# Fitting a minibinder to a Burkholderia Fis family regulator

How does a small protein grip a surface where acidic side chains lie among small hydrophobic ones? Covering the hydrophobic groups is generally favorable, but a charge taken out of water needs a polar partner. This site on a Fis family transcriptional regulator from Burkholderia poses that problem across its helices and neighboring loops.

Target sequence: MRKATSRSRRPLTKTQLLPLPAEQARRLSLKHHLALAVLRDGRGDVETVATLVNMLHLAYFLRVIGDTELDRYRRAEAALDACVARAERGEPWSLTADERTSLEQLVTTHDAQLATVPVHRYLDAWDCVQRVIVPGGRSPIVPVAGADQ

Starting minibinder, 85 residues: SILEKNVKEVKELLEKYPGVELKFAFLRRKGGFILAFVFKGDRILLRIRPDKVTMNIHEKSSGKTYISTMSIEEFKKKIEKILSR

Predicted complex (target, then binder):
Amino acid sequence: MRKATSRSRRPLTKTQLLPLPAEQARRLSLKHHLALAVLRDGRGDVETVATLVNMLHLAYFLRVIGDTELDRYRRAEAALDACVARAERGEPWSLTADERTSLEQLVTTHDAQLATVPVHRYLDAWDCVQRVIVPGGRSPIVPVAGADQ
Amino acid sequence: SILEKNVKEVKELLEKYPGVELKFAFLRRKGGFILAFVFKGDRILLRIRPDKVTMNIHEKSSGKTYISTMSIEEFKKKIEKILSR
């Protein structure tokens, strides 16, 4: 009989296998919905956009296998790209109606993800988001869209 | 690539200054890499391209926004002066 030293190889705790706590999921959802509302009203700032950009990347990394819904992520990315372009020109942080719709669809998708995601998957996905920020990182979502080529 | 090199160098430069709070990074569809951060309340948006950087600063004290485009080398000098205050 082999005596395991599995303590040094313990990959996950029971807590990490559980779903994200409902209170935390609700707080994140509220943060994302508030950020969207602030941007819609033209009152956004870099923090508002950071919330939504990070949510976009997190939602992408949490997506279900069977990626036929990549267009949802691409549309949300395009909305944020346009928002950033306007802000680069010195315009207020804002969204058009179509951009709002694209981001609302993403927030709804992400709310569903937060409702079911195990803690360990959320943490791993967040680590992936941080790698987008590091040197040499790139958006995981962009292939080049048609006319912008 | 040149863009990746420039982004890496800028991120490494920013890491030298503990007052920099990096907020997001974003690859623009029409080219260039966005680094957005806050420094002492000022909101700074960089668009880094292979040959130049566009810097958008929203100054907290005045509420004014300053937008400038410069070479990579000019940018490195200017940003270090800004962050050394």
């Amino acid at each position: 009989m082999r005596k395991a030293t599995s303590r040094s190889r313990r990959p996950l705790t029971k807590t990490q296998l559980l779903p994200l706590p409902a209170e935390q999921a609700r707080r994140l959802s509220l943060k994302h919905h508030l950020a969207l509302a602030v941007l819609r009203d033209g009152r956004g700032d870099v923090e508002t956009v950071a919330t939504l950009v990070n949510m976009l990347h997190l939602a992408y990394f949490l997506r279900v296998i069977g990626d036929t819904e990549l267009d949802r992520y691409r549309r949300a990315e395009a909305a944020l790209d346009a928002c950033v372009a306007r802000a680069e020109r010195g315009e207020p942080w804002s969204l058009t109606a179509d951009e709002r719709t694209s981001l609302e669809q993403l927030v709804t998708t992400h709310d569903a993800q937060l409702a079911t995601v195990p803690v360990h998957r959320y943490l791993d996905a967040w680590d992936c988001v941080q790698r987008v920020i590091v040197p040499g990182g790139r958006s995981p979502i962009v292939p080049v869209a048609g006319a912008d080529q | 690539s040149i863009l990746e090199k420039n982004v890496k160098e800028v991120k490494e430069l920013l890491e030298k200054y503990p007052g920099v709070e990096l907020k997001f990074a974003f690859l623009r569809r029409k080219g260039g890499f966005i680094l957005a951060f806050v420094f002492k309340g000022d909101r700074i948006l960089l668009r880094i391209r292979p040959d130049k950087v566009t810097m958008n600063i929203h100054e907290k004290s005045s509420g004014k926004t300053y937008i400038s485009t410069m070479s990579i080398e000019e940018f490195k000098k200017k940003i270090e002066k800004i962050l050394s205050r």

Every verdict here rests on prediction, with structures and outcomes alike computed rather than measured. Each mutant is made from and compared with the working design, the best so far.

## 1. K11Y

Q: What does K11Y do in the binder's first helix?

A: The mutant ranks worse. K11 rests against target I133, while tyrosine also reaches V134 and P135 and hydrogen-bonds to the I133 backbone. Elsewhere, binder F26 gains target V84 but loses V53, E77 and L80, which may outweigh the local gain. K11 stays.

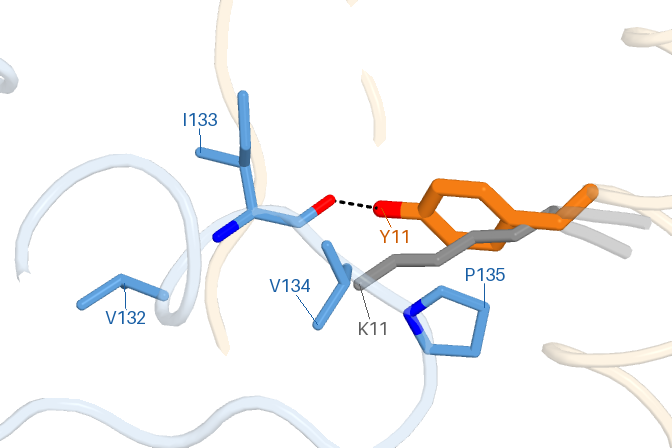
K11Y beside target V132, I133, V134 and P135, with the old side chain gray, the new one orange and target residues blue. Dashes in these pictures mark polar contacts in a single prediction; some don't hold up in repeat predictions, and the text doesn't count them.

## 2. K23Y and V38F

Q: How do the aromatic replacements K23Y and V38F fare in strands 1 and 2?

A: The calculation strongly disfavors them. Binder K23 forms a salt bridge with target E47, and binder V38 grazes target V46 and E47. The mutant cannot be placed reliably, so lost charge pairing and crowding are only possible explanations. Neither replacement is kept.

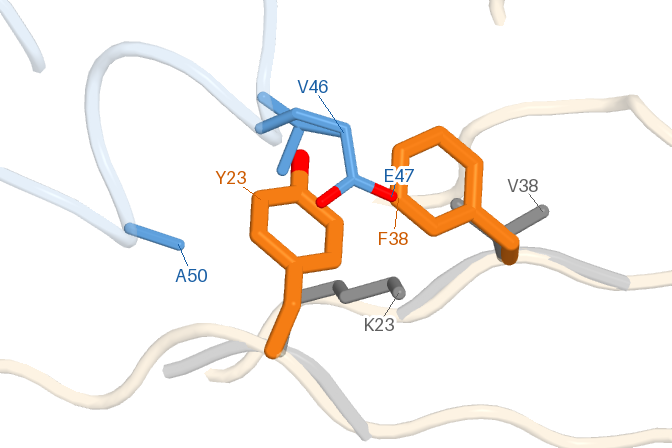
K23Y and V38F laid onto the earlier pose, near target V46, E47 and A50.

## 3. N56R

Q: What follows from N56R in strand 4?

A: Predicted affinity is higher. N56 hydrogen-bonds to the backbone of target A87 and E88. Arginine keeps the A87 bond and lies against A87 and W93, suggesting that its longer chain covers nonpolar surface beyond asparagine's reach. N56R enters the working design.

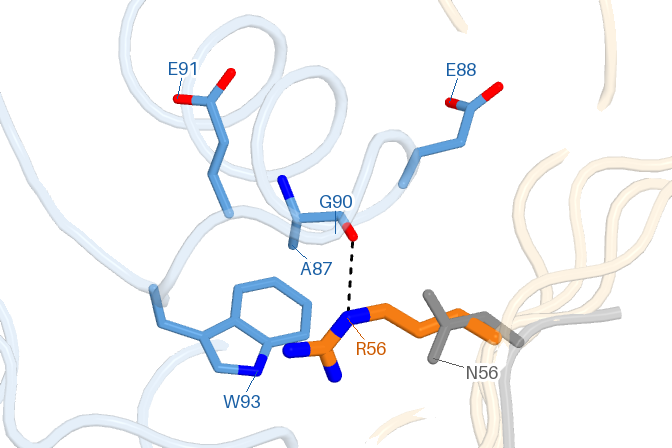
N56R with target A87, E88, G90, E91 and W93.

## 4. K23N and F33G

Q: Where does the binder stand with K23N in strand 1 and F33G in strand 2?

A: It comes out far behind in the prediction. Binder K23 contacts target V46 and pairs with E47, whereas asparagine meets only target A50. Position 33 has no steady target contact before or after, though glycine could destabilize its strand. Either replacement may be responsible, and both are dropped.

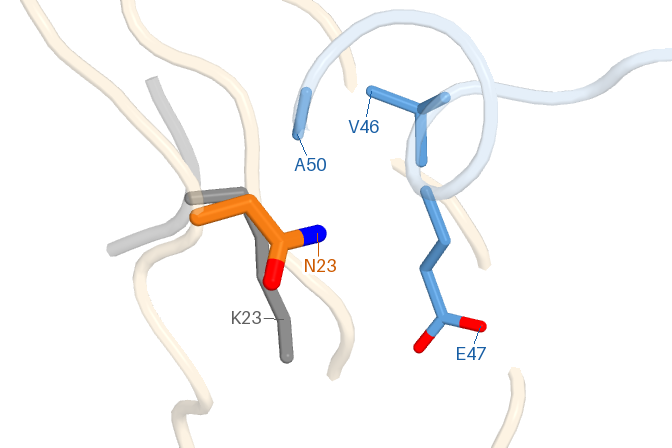
K23N near target V46, E47 and A50.

## 5. F33L

Q: What about F33L alone in strand 2?

A: It ranks about level with the working design. Neither side chain engages the target consistently, which fits the result. Binder F24 loses target V84 and binder R56 loses target W93, at no evident cost. F33L is not adopted.

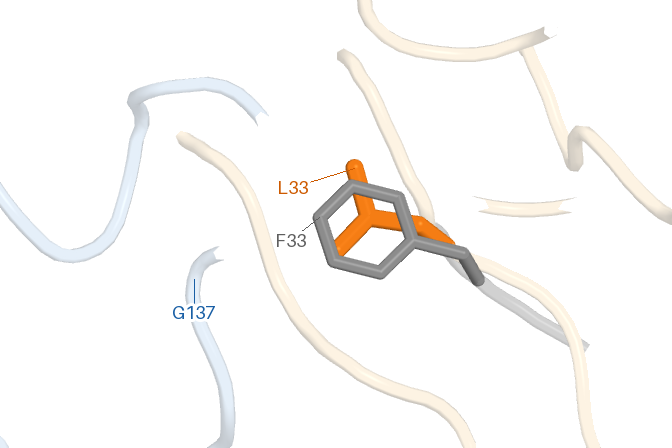
F33L with target G137.

## 6. K23H and R47M

Q: How does K23H in strand 1 combine with R47M in strand 3?

A: The pair scores far below the working design. It removes the binder side chains that form salt bridges with target E47 and E88, respectively, and no dependable binding arrangement emerges. Losing positive charge opposite an acidic surface is a plausible cause, but the two effects cannot be separated. Both are discarded.

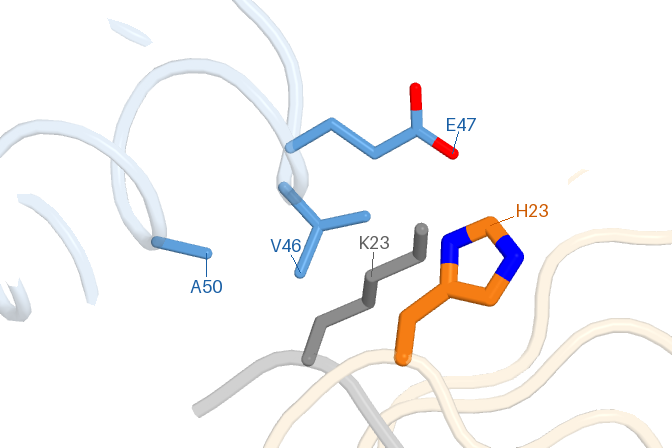
K23H beside target V46, E47 and A50.

## 7. R29N and L45D

Q: What happens with R29N in strand 1 and L45D in strand 3?

A: Predicted affinity is much lower. Binder R29 pairs with target E77, touches A78 and makes backbone hydrogen bonds involving R74 and D81. Binder L45 sits against target V84 and W93, probably a poor environment for aspartate's charge. The mutant's placement is too uncertain to show new contacts, and neither replacement goes forward.

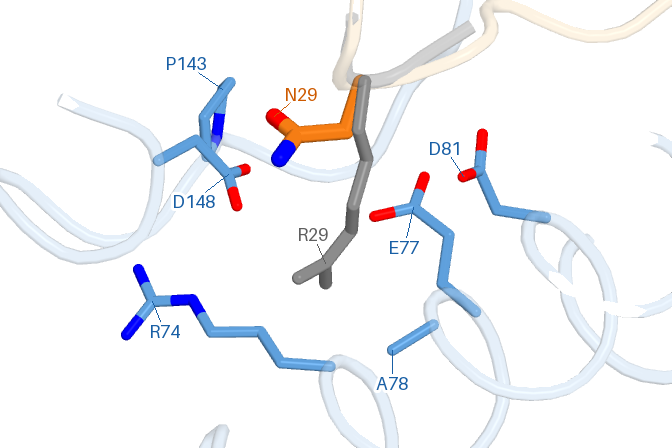
R29N laid onto the earlier pose, with target R74, E77, A78 and D81.

## 8. F24I

Q: What is the effect of F24I in strand 1?

A: This mutant ranks far worse. The binder's F24 ring spans target V46, V49, A50, V53 and V84, of which isoleucine retains only A50 and V53. Binder F26 and R29 also lose contacts. A shorter side chain branched next to the backbone seems unable to cover this hydrophobic patch, and F24 remains.

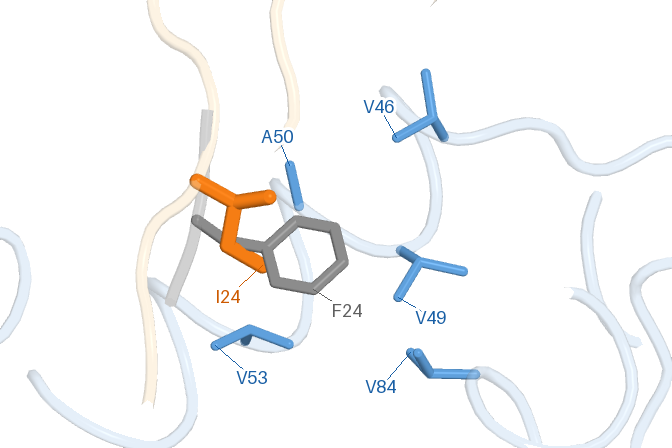
F24I among target V46, V49, A50, V53 and V84.

## 9. F24L

Q: And F24L at the same position?

A: It is disfavored by the calculation, though less severely than F24I. Leucine holds target V46, A50 and V53 but misses V49 and V84, while binder R56 loses its packing against target A87 and W93. Branching farther from the backbone may preserve more of the ring's reach. The working design is unchanged.

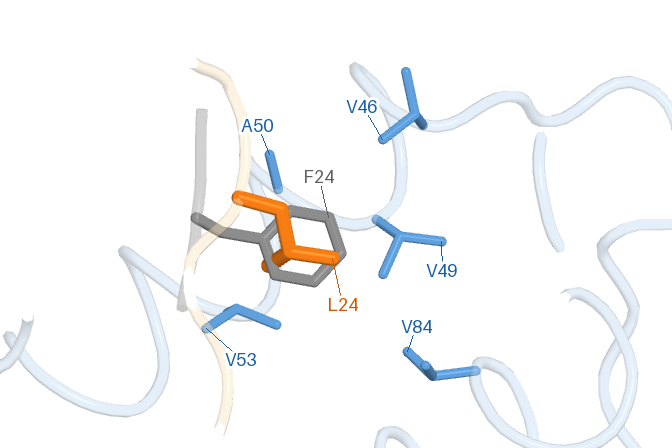
F24L among target V46, V49, A50, V53 and V84.

## 10. F24M

Q: How does F24M compare?

A: The prediction is roughly a tie. Methionine gives up target V46 and V84 but keeps A50, V53 and, unlike either branched residue, V49. Its flexible, unbranched chain may reach the part of the patch that matters most. With no clear gain, F24 is retained.

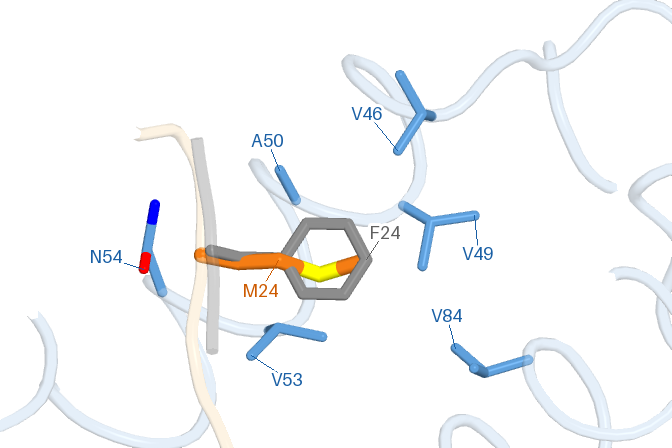
F24M with target V46, V49, A50, V53, N54 and V84.

## 11. E15G and I67M

Q: What comes of E15G in helix 1 together with I67M in strand 5?

A: They score below the working design. Binder E15 only brushes target P135, and glycine makes no lasting contact. Binder I67 leans on target R89, whereas methionine just skims E88. A less stable helix or the lost packing could explain the result, and both replacements are left out.

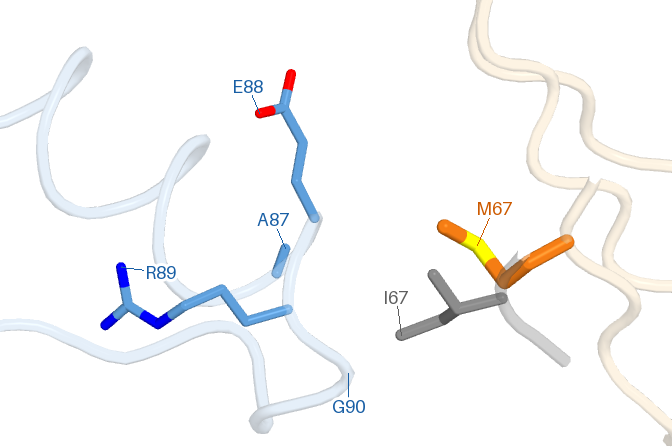
I67M near target A87, E88, R89 and G90.

## 12. L27D and F33R

Q: How does the binder respond to L27D in strand 1 and F33R in strand 2?

A: It comes out ahead in the prediction. Binder L27 scarcely reaches target D81 and S139, and binder F33 has no steady partner. Now D27 sits against target S139 and hydrogen-bonds to its backbone, while R33 bonds to the backbone of target V132 and G137. Polar residues appear to suit this stretch of accessible backbone. Both join the working design, with the credit undivided.

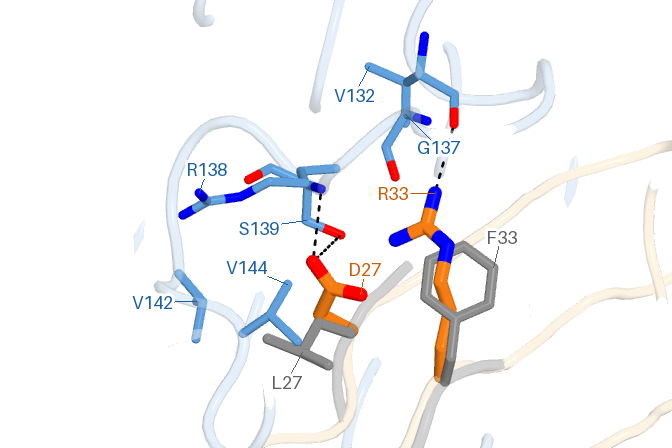
L27D and F33R with target V132, G137, R138 and S139.

## 13. R56E

Q: What does the charge reversal R56E do in strand 4?

A: The mutant ranks far worse. Binder R56 bonds to the backbone of target A87 and lies against A87 and W93, while the glutamate version yields no trustworthy complex. Glutamate cannot donate a hydrogen bond to a carbonyl and may be repelled by target E88 and E91. R56 stays.

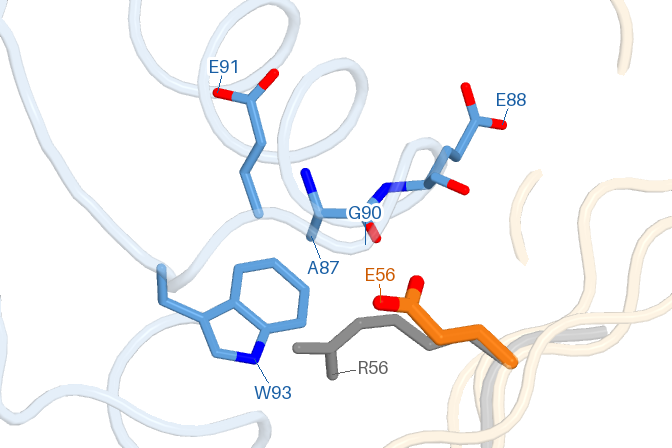
R56E laid onto the earlier pose, near target A87, E88, E91 and W93.

## 14. R47N

Q: Where does R47N in strand 3 leave the design?

A: The calculation favors it. Binder R47 forms a salt bridge with target E88, and asparagine stays against E88 with a hydrogen bond instead. Elsewhere, binder V7 meets target G136, and binder R29 trades target R74 and A78 for hydrogen bonds to S139 and the I141 backbone. A neutral partner seems sufficient for E88, and the gain may come partly from those distant adjustments. R47N is carried forward.

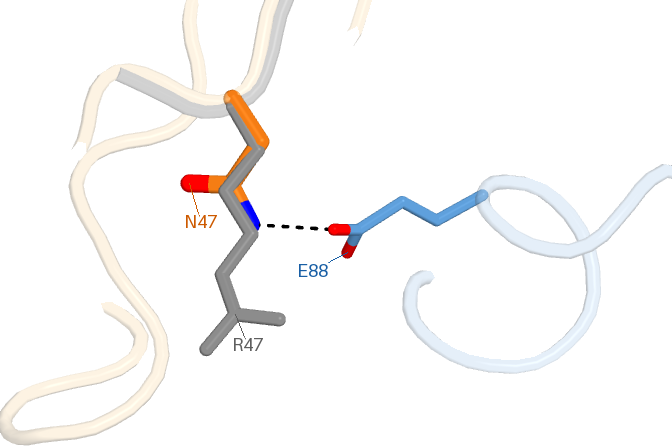
R47N beside target E88.

## 15. E4A and R29F

Q: How do E4A in helix 1 and R29F in strand 1 perform together?

A: Predicted affinity is lower. Alanine loses binder E4's faint contact with target R138. Binder R29 makes salt bridges with target E77 and D148 and hydrogen bonds with S139 and I141, whereas phenylalanine simply rests on E77 and A78. The binder shifts, and its F26 leaves target E77 and L80. These losses may all contribute, and the pair is set aside.

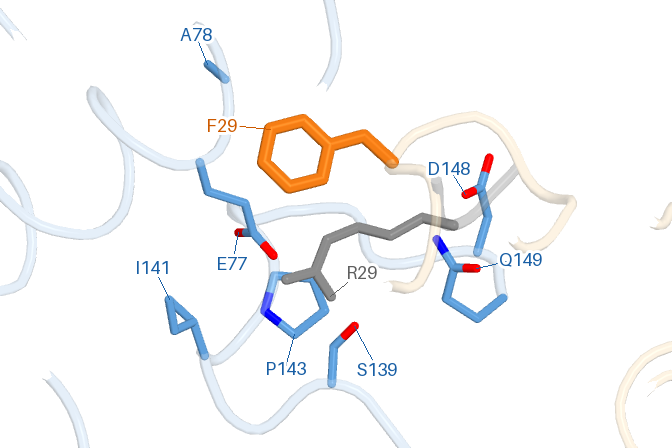
R29F with target E77, A78, S139, I141 and D148.

## 16. F24P and D27L

Q: What results from F24P and D27L, both in strand 1?

A: The mutant falls far behind in the prediction. The binder repositions, so that residue 24 leaves target V49, A50 and V53 for E47, and residue 27 leaves target R138 and S139 for V46, V49, A50 and W93. Proline lacks a backbone NH and may distort the strand, while leucine may be drawn toward the hydrophobic patch. Neither is kept.

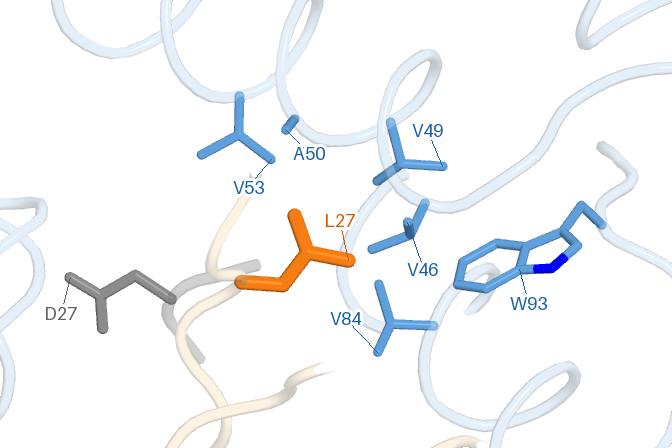
D27L with the old binder laid onto the new pose, near target V46, V49, A50 and W93.

## 17. R29F and K30E

Q: What if R29F is paired with K30E in the adjoining loop?

A: Predicted affinity is about unchanged. Phenylalanine gives up the arginine's salt bridges but contacts target E77, A78 and D81, with a backbone hydrogen bond to D81. K30E removes a bond to the backbone of target D148. Binder F24 and F26 both gain target V84, perhaps offsetting the losses. R29 is thus replaceable in this context, though the pair is not adopted.

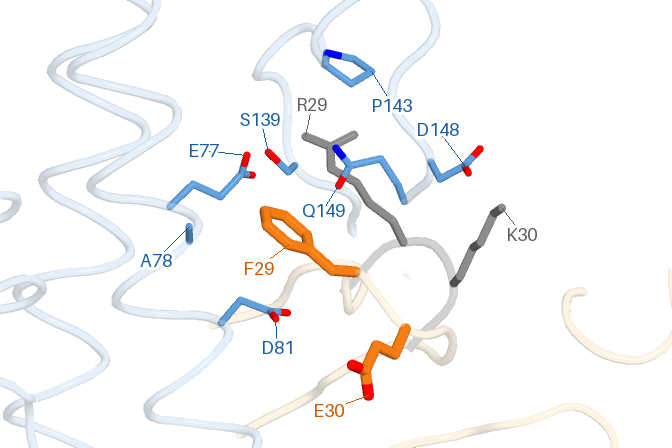
R29F and K30E with target E77, A78, D81 and D148.

## 18. F26I

Q: How does F26I in strand 1 turn out?

A: It scores below the working design. The binder's ring stretches across target V53, E77, L80 and D81, while isoleucine touches only D81 and V84. Binder R29 also loses its salt bridge with target E77. The broad aromatic side chain probably fills this space more fully, and F26 stays.

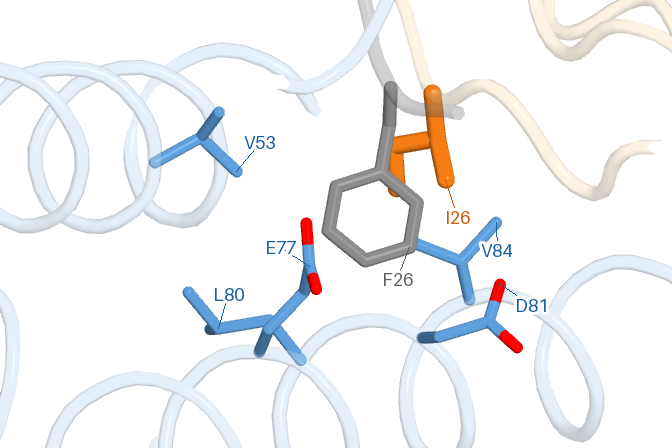
F26I among target V53, E77, L80, D81 and V84.

## The resulting design

The best design is mutant 14, which carries L27D, F33R, R47N and N56R. It ranks far better than the start, and its interface is predicted with confidence.

Final sequence: SILEKNVKEVKELLEKYPGVELKFAFDRRKGGRILAFVFKGDRILLNIRPDKVTMRIHEKSSGKTYISTMSIEEFKKKIEKILSR

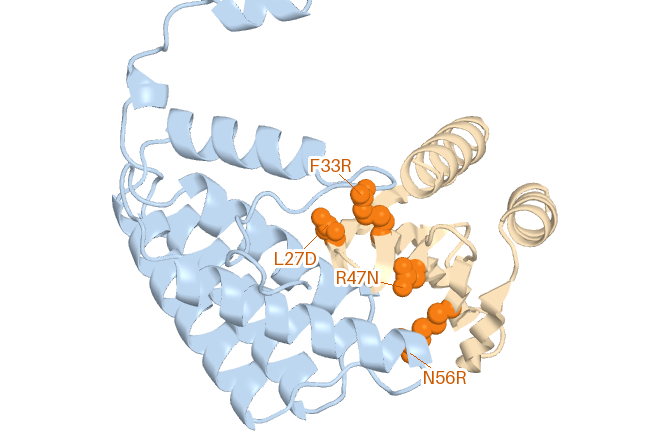
The whole final complex, with the target pale blue, the binder pale orange and side chains that differ from the start as orange spheres.

## What this target wants from a binder

The predictions favor large hydrophobic side chains on strand 1, with binder F24 over target V49, A50 and V53, and binder F26 against target V53, E77, L80 and D81. Methionine is tolerated at position 24.

Around them, the favored design meets acidic residues with positive charge: binder K23 pairs with target E47, R28 with D81 and E88, R29 with E77 and D148, and R43 with D45. Their individual importance is uncertain, since K23 and R29 change only alongside other residues, and R28 and R43 are untested. At binder position 47, neutral asparagine is preferred to arginine opposite target E88.

Near the target's loops, the calculation favors binder D27 and R33 together, hydrogen-bonding to the backbone of target S139 and G136 in the final model. It also favors arginine at binder position 56, lying against target A87 and W93.

The predictions argue against isoleucine or leucine at binder position 24, isoleucine at 26, glutamate at 56 and tyrosine at 11. On the less direct evidence of paired replacements, they also discourage removing K23, placing aspartate at 45, and putting glycine or proline into the binder's helix or strands.